# Shaping a minibinder for a phosphoribosyltransferase domain

A surface that mixes charged side chains, hydroxyl groups and aromatic rings poses a chemical problem: a binder must cover the nonpolar parts while compensating each polar group for the water it displaces. The target here, a phosphoribosyltransferase domain-containing protein from Sphingomonadales, presents such a surface to a helical minibinder of 66 residues. All structures are computed rather than measured, so read every effect on binding as a prediction.

Target sequence: MDISHESLHGQDITILGPYRPWRYHKEQGGDGSNYPSHSGRILDLKDSKAEGIDYFCTFISPRIGRYSLVAAVPSHDPAKTVSGIKSLAAKLEAAVNCKNVSSLVVRHTKIQKLADGGNRSVDIHLGSIAIENAEPIAGHSILLLDDVMTTGNSLLACRKLLLDAGADLVKCVALGRTTY

Starting binder: QTLIEQELDAALRYIEALLFEYEETGDQKIRKKLISSIEYYIKKYSNHSIFVEHMEEILAEVEAMQ

Computed backbone of the complex, before any changes:
């Protein structure tokens, strides 16, 4: 893993490695034989393949530490309730002593343009996501997962909502960050 | 990583830094610079269609921020 840290809006985000888009890799004449292995595992996870989910579960499980809850960032599409990152959160719950609360972090509307011409993309995500029940969240430290970070706005929106629901601490982790 | 790929990464990181600054400040001079920089990179790297798709997605997101 080539782990890095980024500070977005004063918040530390842990990134487990670079993600080279598969379509770009092919455009440059690449194939599976020279595709970076970390990017390949992220693709496996995005396709809900065990090879991707188990790879990241094996890495994260011994590092879960003080985090008693785990949650996945919801899809941008409210109708898409199943994802590889949610499957990873469920696998972590099965593997270590933590609870998966991804079902409580719900995107209820498609992301909409702000009527007042808002310049804060986090606000767009905040308006589209809700915490359905604060009781299991209050007083806990939460590991918050996303598969590929682009701007980090979904991660930061989910983090804010979990803190507002009473979480003591939210650690943000993206499996990948886009590189070319 | 090739030299052109390093250029694309540098361009992406620059756009991300401008986007972050715009989100924090609401500065319309930064918004204008962000849009013009994205448009410049779309033209400059027009033969890198996947990178151009990424730049076009960011541009659409910025244009939705009024």
């Amino acid at each position: 893993m080539d782990i890095s840290h980024e500070s977005l809006h004063g918040q530390d985000i842990t990134i487990l490695g670079p993600y080279r888009p598969w379509r770009y890799h092919k455009e440059q004449g690449g194939d599976g034989s020279n595709y970076p292995s970390h990017s390949g595992r992220i693709l496996d996870l995005k396709d809900s393949k065990a090879e991707g989910i188990d790879y990241f579960c094996t890495f994260i499980s011994p590092r879960i530490g003080r985090y008693s809850l785990v949650a996945a960032v919801p899809s941008h599409d409210p109708a898409k309730t199943v994802s590889g990152i949610k499957s990873l959160a469920a696998k972590l719950e099965a593997a270590v002593n933590c609870k998966n609360v991804s079902s409580l972090v719900v995107r209820h509307t498609k992301i909409q343009k702000l009527a007042d011409g808002g310049n804060r993309s986090v606000d767009i995500h905040l308006g589209s996501i809700a915490i359905e029940n604060a009781e299991p969240i209050a007083g806990h430290s939460i590991l918050l997962l996303d598969d590929v970070m682009t701007t980090g706005n979904s991660l930061l929106a989910c983090r804010k909502l979990l803190l507002d629901a009473g979480a003591d601490l939210v650690k943000c982790v993206a499996l990948g960050r886009t590189t070319y | 990583q090739t030299l052109i790929e390093q250029e694309l990464d540098a361009a992406l990181r620059y756009i991300e830094a401008l986007l972050f600054e715009y989100e924090e400040t609401g500065d319309q001079k930064i918004r204008k610079k962000l849009i013009s920089s994205i448009e410049y990179y779309i033209k400059k790297y027009s033969n890198h269609s996947i990178f151009v798709e990424h730049m076009e997605e960011i541009l659409a997101e910025v244009e939705a921020m009024q």

## 1. E5W

What happens when tryptophan replaces Glu5 in the binder's first helix?

Result: E5W is predicted to be damaging. Glu5 forms a salt bridge with target Arg20 and lies against target Tyr24 and Tyr180. Tryptophan cannot supply that charge pairing, a plausible cause, although the mutant cannot be placed reliably on the target. The starting design is kept.

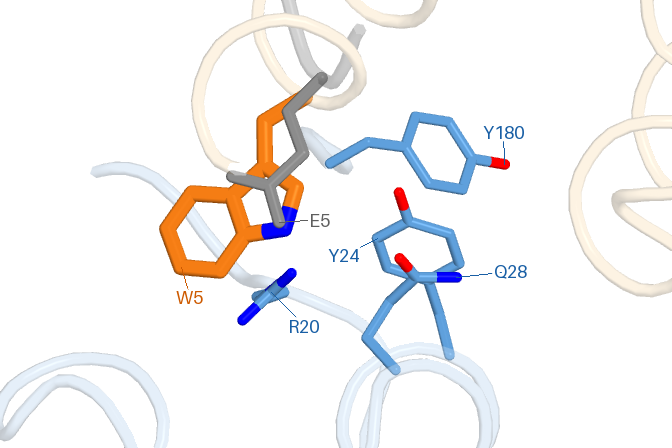
E5W is shown with the old side chain in gray, the new one in orange, and target Arg20, Tyr24, Gln28 and Tyr180 in blue. The close-ups each come from a single predicted structure, whose polar contacts are dashed; a bond that most other predictions lack is treated as absent in the text.

## 2. E63Y/A64Q

How does the binder respond to tyrosine and glutamine near the end of helix 3?

Result: E63Y/A64Q is predicted to be neutral and is not retained. Binder position 63 has no lasting contact with either side chain, while position 64 trades target Lys113 for Ile124. Binder Glu24 also stops resting against target His9.

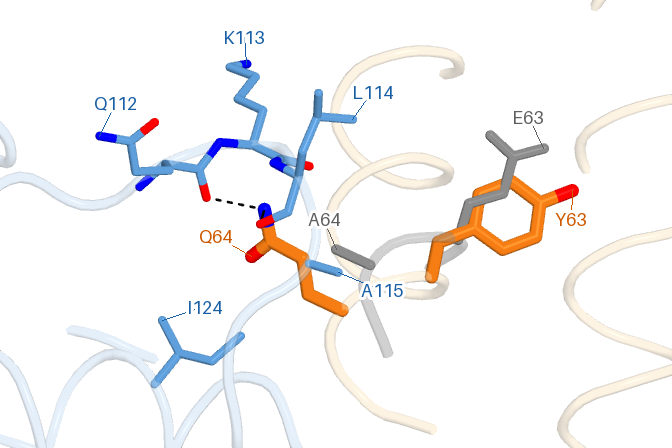
E63Y/A64Q appears with target Gln112, Lys113, Leu114, Ala115 and Ile124.

## 3. F20Y

What does adding a hydroxyl to binder Phe20, in helix 1, do?

Result: F20Y is predicted to boost binding, making this the best design so far. Both rings sit against target Leu8 and His9, so their contacts do not explain the gain. Tyrosine may suit this partly polar patch by keeping the aromatic surface and adding a polar tip.

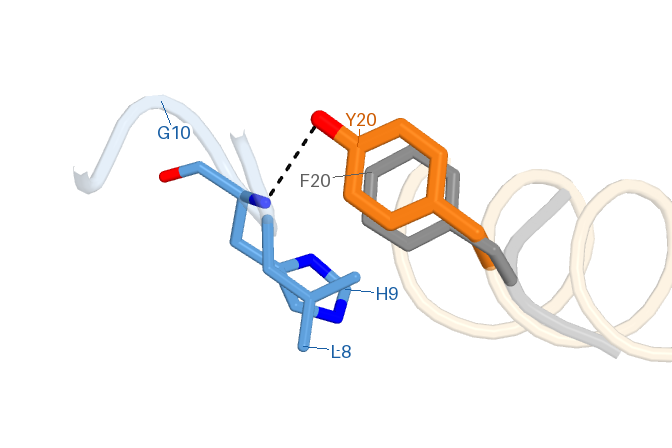
F20Y is drawn beside target Leu8, His9 and Gly10.

## 4. D9N/E23Q

With Tyr20 in place, what follows when two acids in helix 1 become amides?

Result: D9N/E23Q is predicted to be tolerated, with no clear gain, and is set aside. Binder Asn9 keeps aspartate's hydrogen bond to the target's Tyr180 backbone and leans on that residue, but loses its hydrogen bond and packing with Thr179. Binder Gln23 still touches target His9 and bonds to Asn153, but lacks glutamate's hydrogen bonds to His9, Arg120 and Ser121.

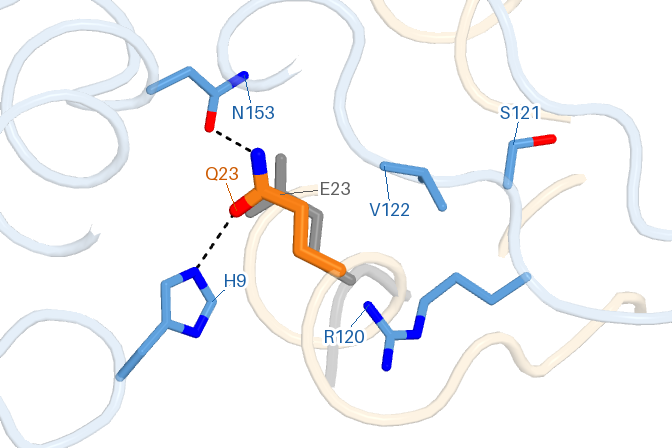
E23Q is shown among target His9, Arg120, Ser121, Val122 and Asn153.

## 5. E23Q

How does glutamine at binder position 23 fare alone?

Result: With E23Q the modelled interaction gets weaker, so Glu23 stays. Of its links to target His9, Arg120, Ser121 and Asn153, only the Asn153 hydrogen bond survives. A carboxylate seems to suit this cluster of donors in the present pose. Comparison with design 4 suggests that D9N offset the cost there.

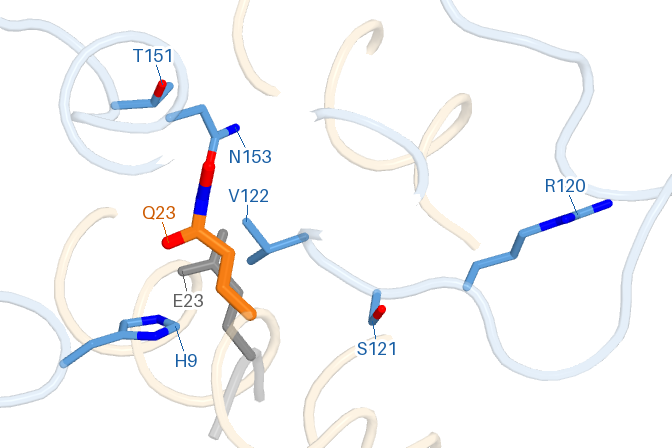
E23Q appears with target His9, Arg120, Ser121, Thr151 and Asn153.

## 6. E23Q/S49T

What if E23Q is paired with threonine at the start of helix 3?

Result: E23Q/S49T is predicted to diminish binding and is dropped. Binder Thr49 reproduces serine's hydrogen bonds to target Glu27. Binder Gln23 touches target His9 but bonds only to Asn153, and binder Met65 leaves target Arg120 and Ser121. Given design 5, E23Q could account for the decline.

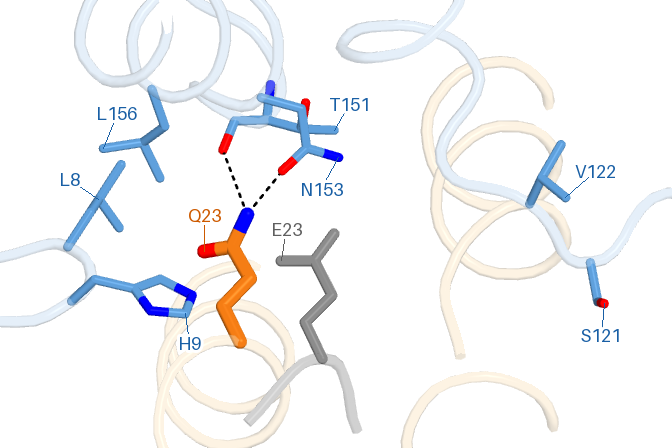
E23Q is seen near target Leu8, His9, Ser121, Asn153 and Leu156.

## 7. H48M/A64F

What is the effect of methionine in the loop before helix 3, together with phenylalanine near that helix's end?

Result: The H48M/A64F design is less likely to bind, by the model, and is not kept. Binder position 48 only grazes target Glu27 and Gln28 before and after, and position 64 merely skims the target loop around Gly118. Binder Glu5 gains a hydrogen bond to target Tyr24, while the backbone of binder Ser49 loses its bond to target Glu27. Neither hydrophobic group appears to find a pocket, but their effects cannot be separated.

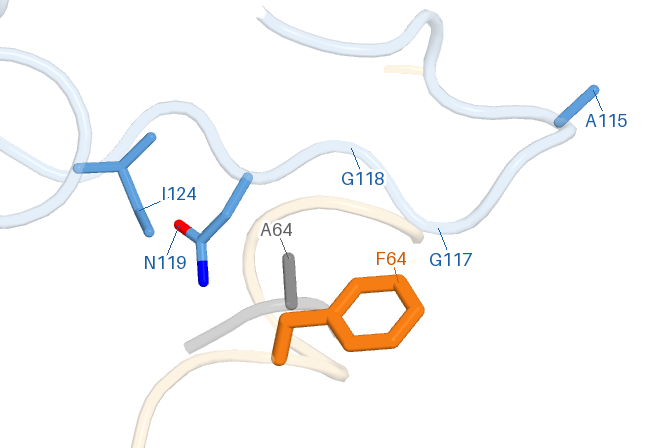
A64F is drawn with target Ala115, Gly117, Gly118, Asn119 and Ile124.

## 8. E5M

How does flexible, uncharged methionine compare with binder Glu5?

Result: E5M is predicted to be strongly deleterious, and Glu5 remains. Methionine lies against target Tyr24, Gln28 and Tyr180, but the Arg20 salt bridge disappears. Elsewhere, binder Gln1 loses a hydrogen bond to the target backbone at Tyr180, and binder Tyr20 gains one at Thr151. With the tyrosine packing preserved, the missing charge is the likeliest cause.

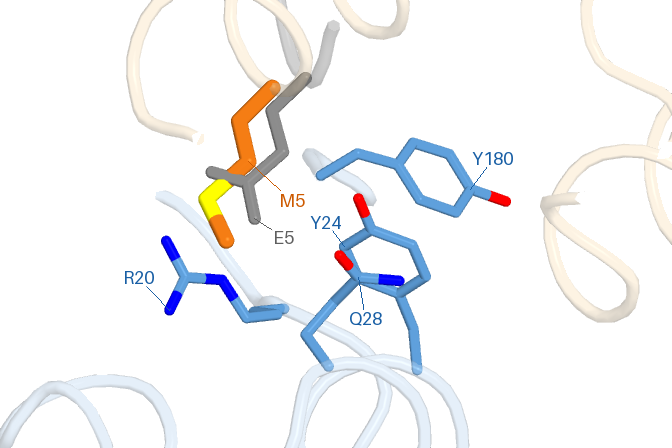
E5M is shown beside target Arg20, Tyr24, Gln28 and Tyr180.

## 9. I50R/E61R

What do two arginines do to helix 3?

Result: I50R/E61R makes the modelled interaction much weaker and is discarded. Binder Ile50 normally rests on target Arg23 and Tyr24, whereas Glu61 only brushes the surface. The mutant's placement is too uncertain to read contacts from. Positive charge near target Arg23 may be repelled, but neither mutation is tested alone.

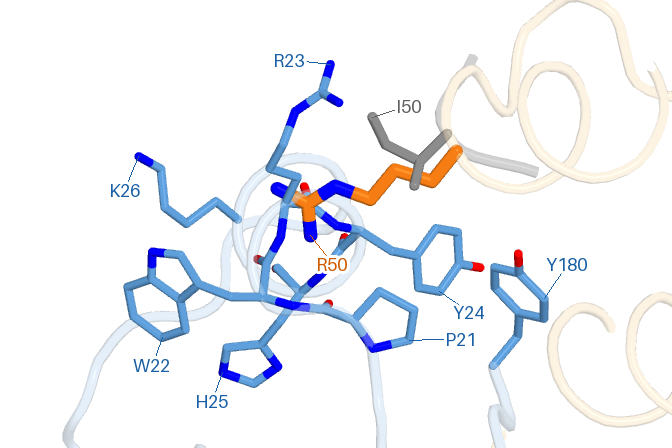
I50R, laid onto the earlier design's pose, appears with target Pro21, Arg23, Tyr24, Lys26 and Tyr180.

## 10. E24H/E53I

What happens when glutamates in helices 1 and 3 become histidine and isoleucine?

Result: E24H/E53I is predicted to be highly damaging, so both glutamates stay. Binder Glu24 hydrogen-bonds to target His9, whereas His24 finds no stable partner, and neighboring Glu23 lets go of His9 too. Binder Ile53 hardly reaches target Arg23, with which Glu53 forms a salt bridge. Either loss of polar pairing could be responsible.

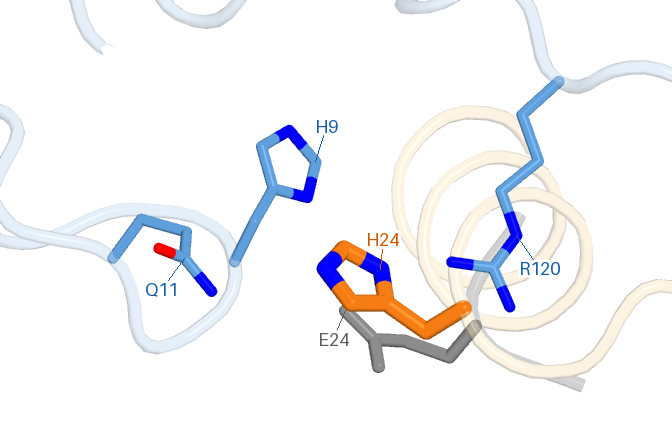
E24H is pictured with target His9, Gln11 and Arg120.

## 11. S49T

What does threonine at binder position 49 do by itself?

Result: S49T is predicted to be neutral, and serine is kept. Both residues hydrogen-bond to target Glu27 through backbone and side chain, so the extra methyl group seems unimportant. This supports E23Q as the cause of the decline in design 6.

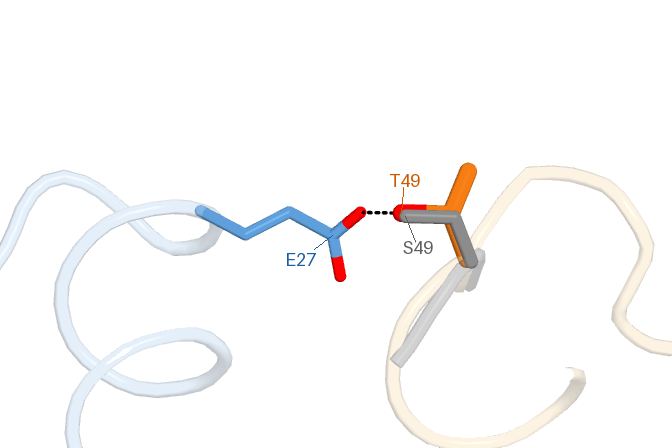
S49T is shown next to target Glu27.

## 12. D9M

How does methionine fare in place of binder Asp9, in helix 1?

Result: With D9M the design is far less likely to bind, by the model, and is rejected. Asp9 hydrogen-bonds to target Thr179 and the Tyr180 backbone. No dependable pose emerges for the mutant, but a long nonpolar side chain is probably a poor substitute for that short acceptor.

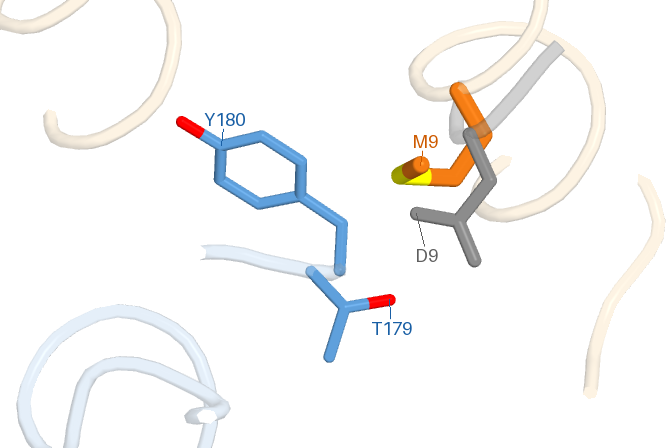
D9M is drawn with target Thr179 and Tyr180.

## 13. E23Q/L34A

What follows when E23Q is combined with trimming Leu34, in binder helix 2, to alanine?

Result: E23Q/L34A is predicted to be highly advantageous, and both mutations join F20Y in the best design so far. The binder settles differently, with Gln23 against target Leu156 instead of in glutamate's hydrogen-bond network. Binder Leu12 now meets target Thr150 and Thr178, and binder Glu5 bonds to target Tyr24. Losses include the hydrogen bond from binder Asp9 to target Thr179.

Neither Leu34 nor Ala34 holds a contact with the target. Since E23Q alone is predicted to be damaging, L34A appears to act indirectly, perhaps by changing how the helices sit together. Whether it would help without Gln23 is unknown.

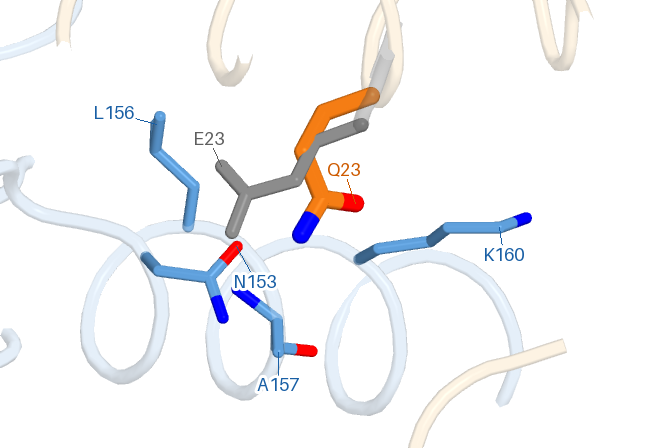
E23Q, with the old binder laid onto the new pose, is shown near target Asn153, Leu156, Ala157 and Lys160.

## 14. D9N

In this new pose, how does asparagine compare with binder Asp9?

Result: D9N is predicted to be beneficial and is carried forward. Asn9 keeps the contact with target Thr179 and the hydrogen bond to the Tyr180 backbone, and adds packing against Tyr180. Binder Gln23 also gains a bond to the target's Asn153 backbone. A neutral amide may be easier to bury here than a carboxylate, consistent with designs 4 and 5.

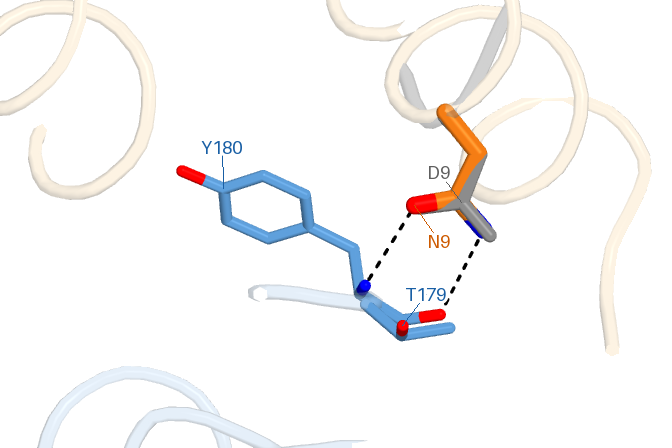
D9N appears beside target Thr179 and Tyr180.

## 15. E5P/N9E

What do proline at position 5 and glutamate at position 9 do to helix 1?

Result: E5P/N9E is predicted to diminish binding sharply and is not adopted. Binder Pro5 touches target Tyr180 but gives up Arg20 and Tyr24, and proline may also distort the helix. Binder Glu9 touches target Thr179 but misses the Tyr180 backbone, perhaps because it is too long. Either mutation could contribute.

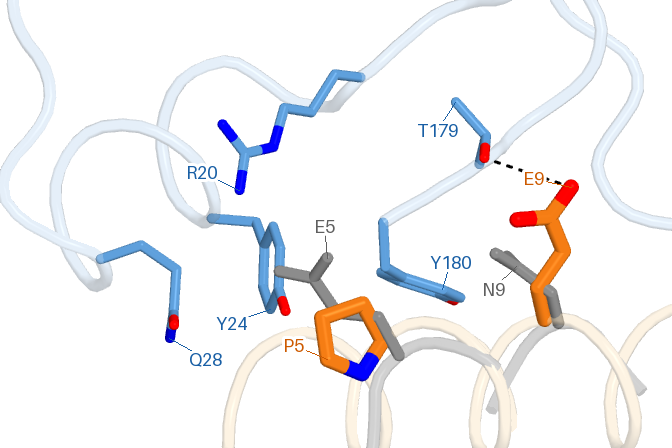
E5P/N9E is shown with target Arg20, Tyr24, Gln28, Thr179 and Tyr180.

## 16. E5W/E56D

How does tryptophan at position 5 fare alongside a shorter acid in helix 3?

Result: With E5W/E56D the modelled interaction gets much weaker, and the pair is dropped. Binder Trp5 retains only target Tyr180, losing Arg20 and Tyr24. The pose changes, separating binder Leu12 from target Thr150 and undoing the packing of binder Glu16 against target His9 and Thr151. Neither acid at binder position 56 engages the target consistently. Designs 1 and 8 point toward E5W as the cause, although E56D is not tested alone.

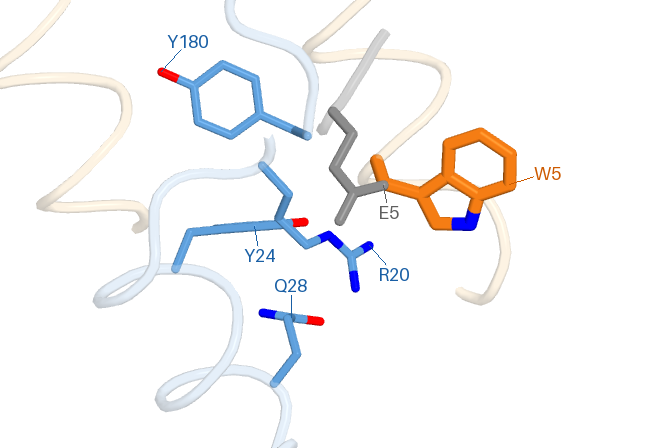
E5W is drawn among target Arg20, Tyr24, Gln28 and Tyr180.

## What the predictions favor

The best design overall is design 14, carrying D9N/F20Y/E23Q/L34A. By the model, it is far more likely to bind than the starting design, and its interface is predicted with confidence.

Final binder: QTLIEQELNAALRYIEALLYEYQETGDQKIRKKAISSIEYYIKKYSNHSIFVEHMEEILAEVEAMQ

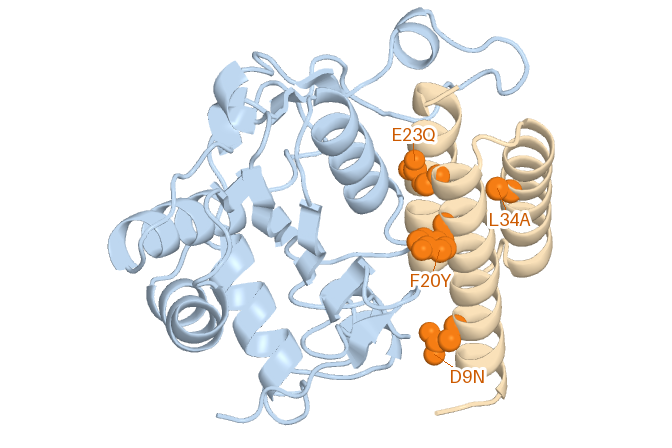
The whole final complex shows the target in pale blue and the binder in pale orange, with the D9N/F20Y/E23Q/L34A side chains as orange spheres.

Helix 1 carries much of the interface. The predictions favor glutamate at binder position 5, pairing with target Arg20 and Tyr24, and a short hydrogen-bonding residue at 9, preferably asparagine, facing the target's Tyr180 backbone. Tyrosine is preferred to phenylalanine at 20, where it finally meets target His9 and Leu156 and bonds to Asp12. Glutamine at 23 improves on glutamate only in designs that also have alanine at 34.

Other preferences rest mainly on modelled contacts or paired mutations. Binder Leu12, Ile15, Leu19 and Ile58 provide nonpolar cover around target Thr150 and Thr151, as binder Ile50 does at target Arg23 and Tyr24. Binder Glu16, Glu24 and Glu53 pair with target Arg177, Arg159 and Arg23, respectively. When swapped directly, serine and threonine at binder position 49 serve target Glu27 about equally well.

The predictions argue against replacing the acid at position 5 or lengthening the side chain at 9. More tentatively, they disfavor adding arginines to helix 3, removing the acids at 24 and 53, and placing bulky hydrophobic groups at the rim.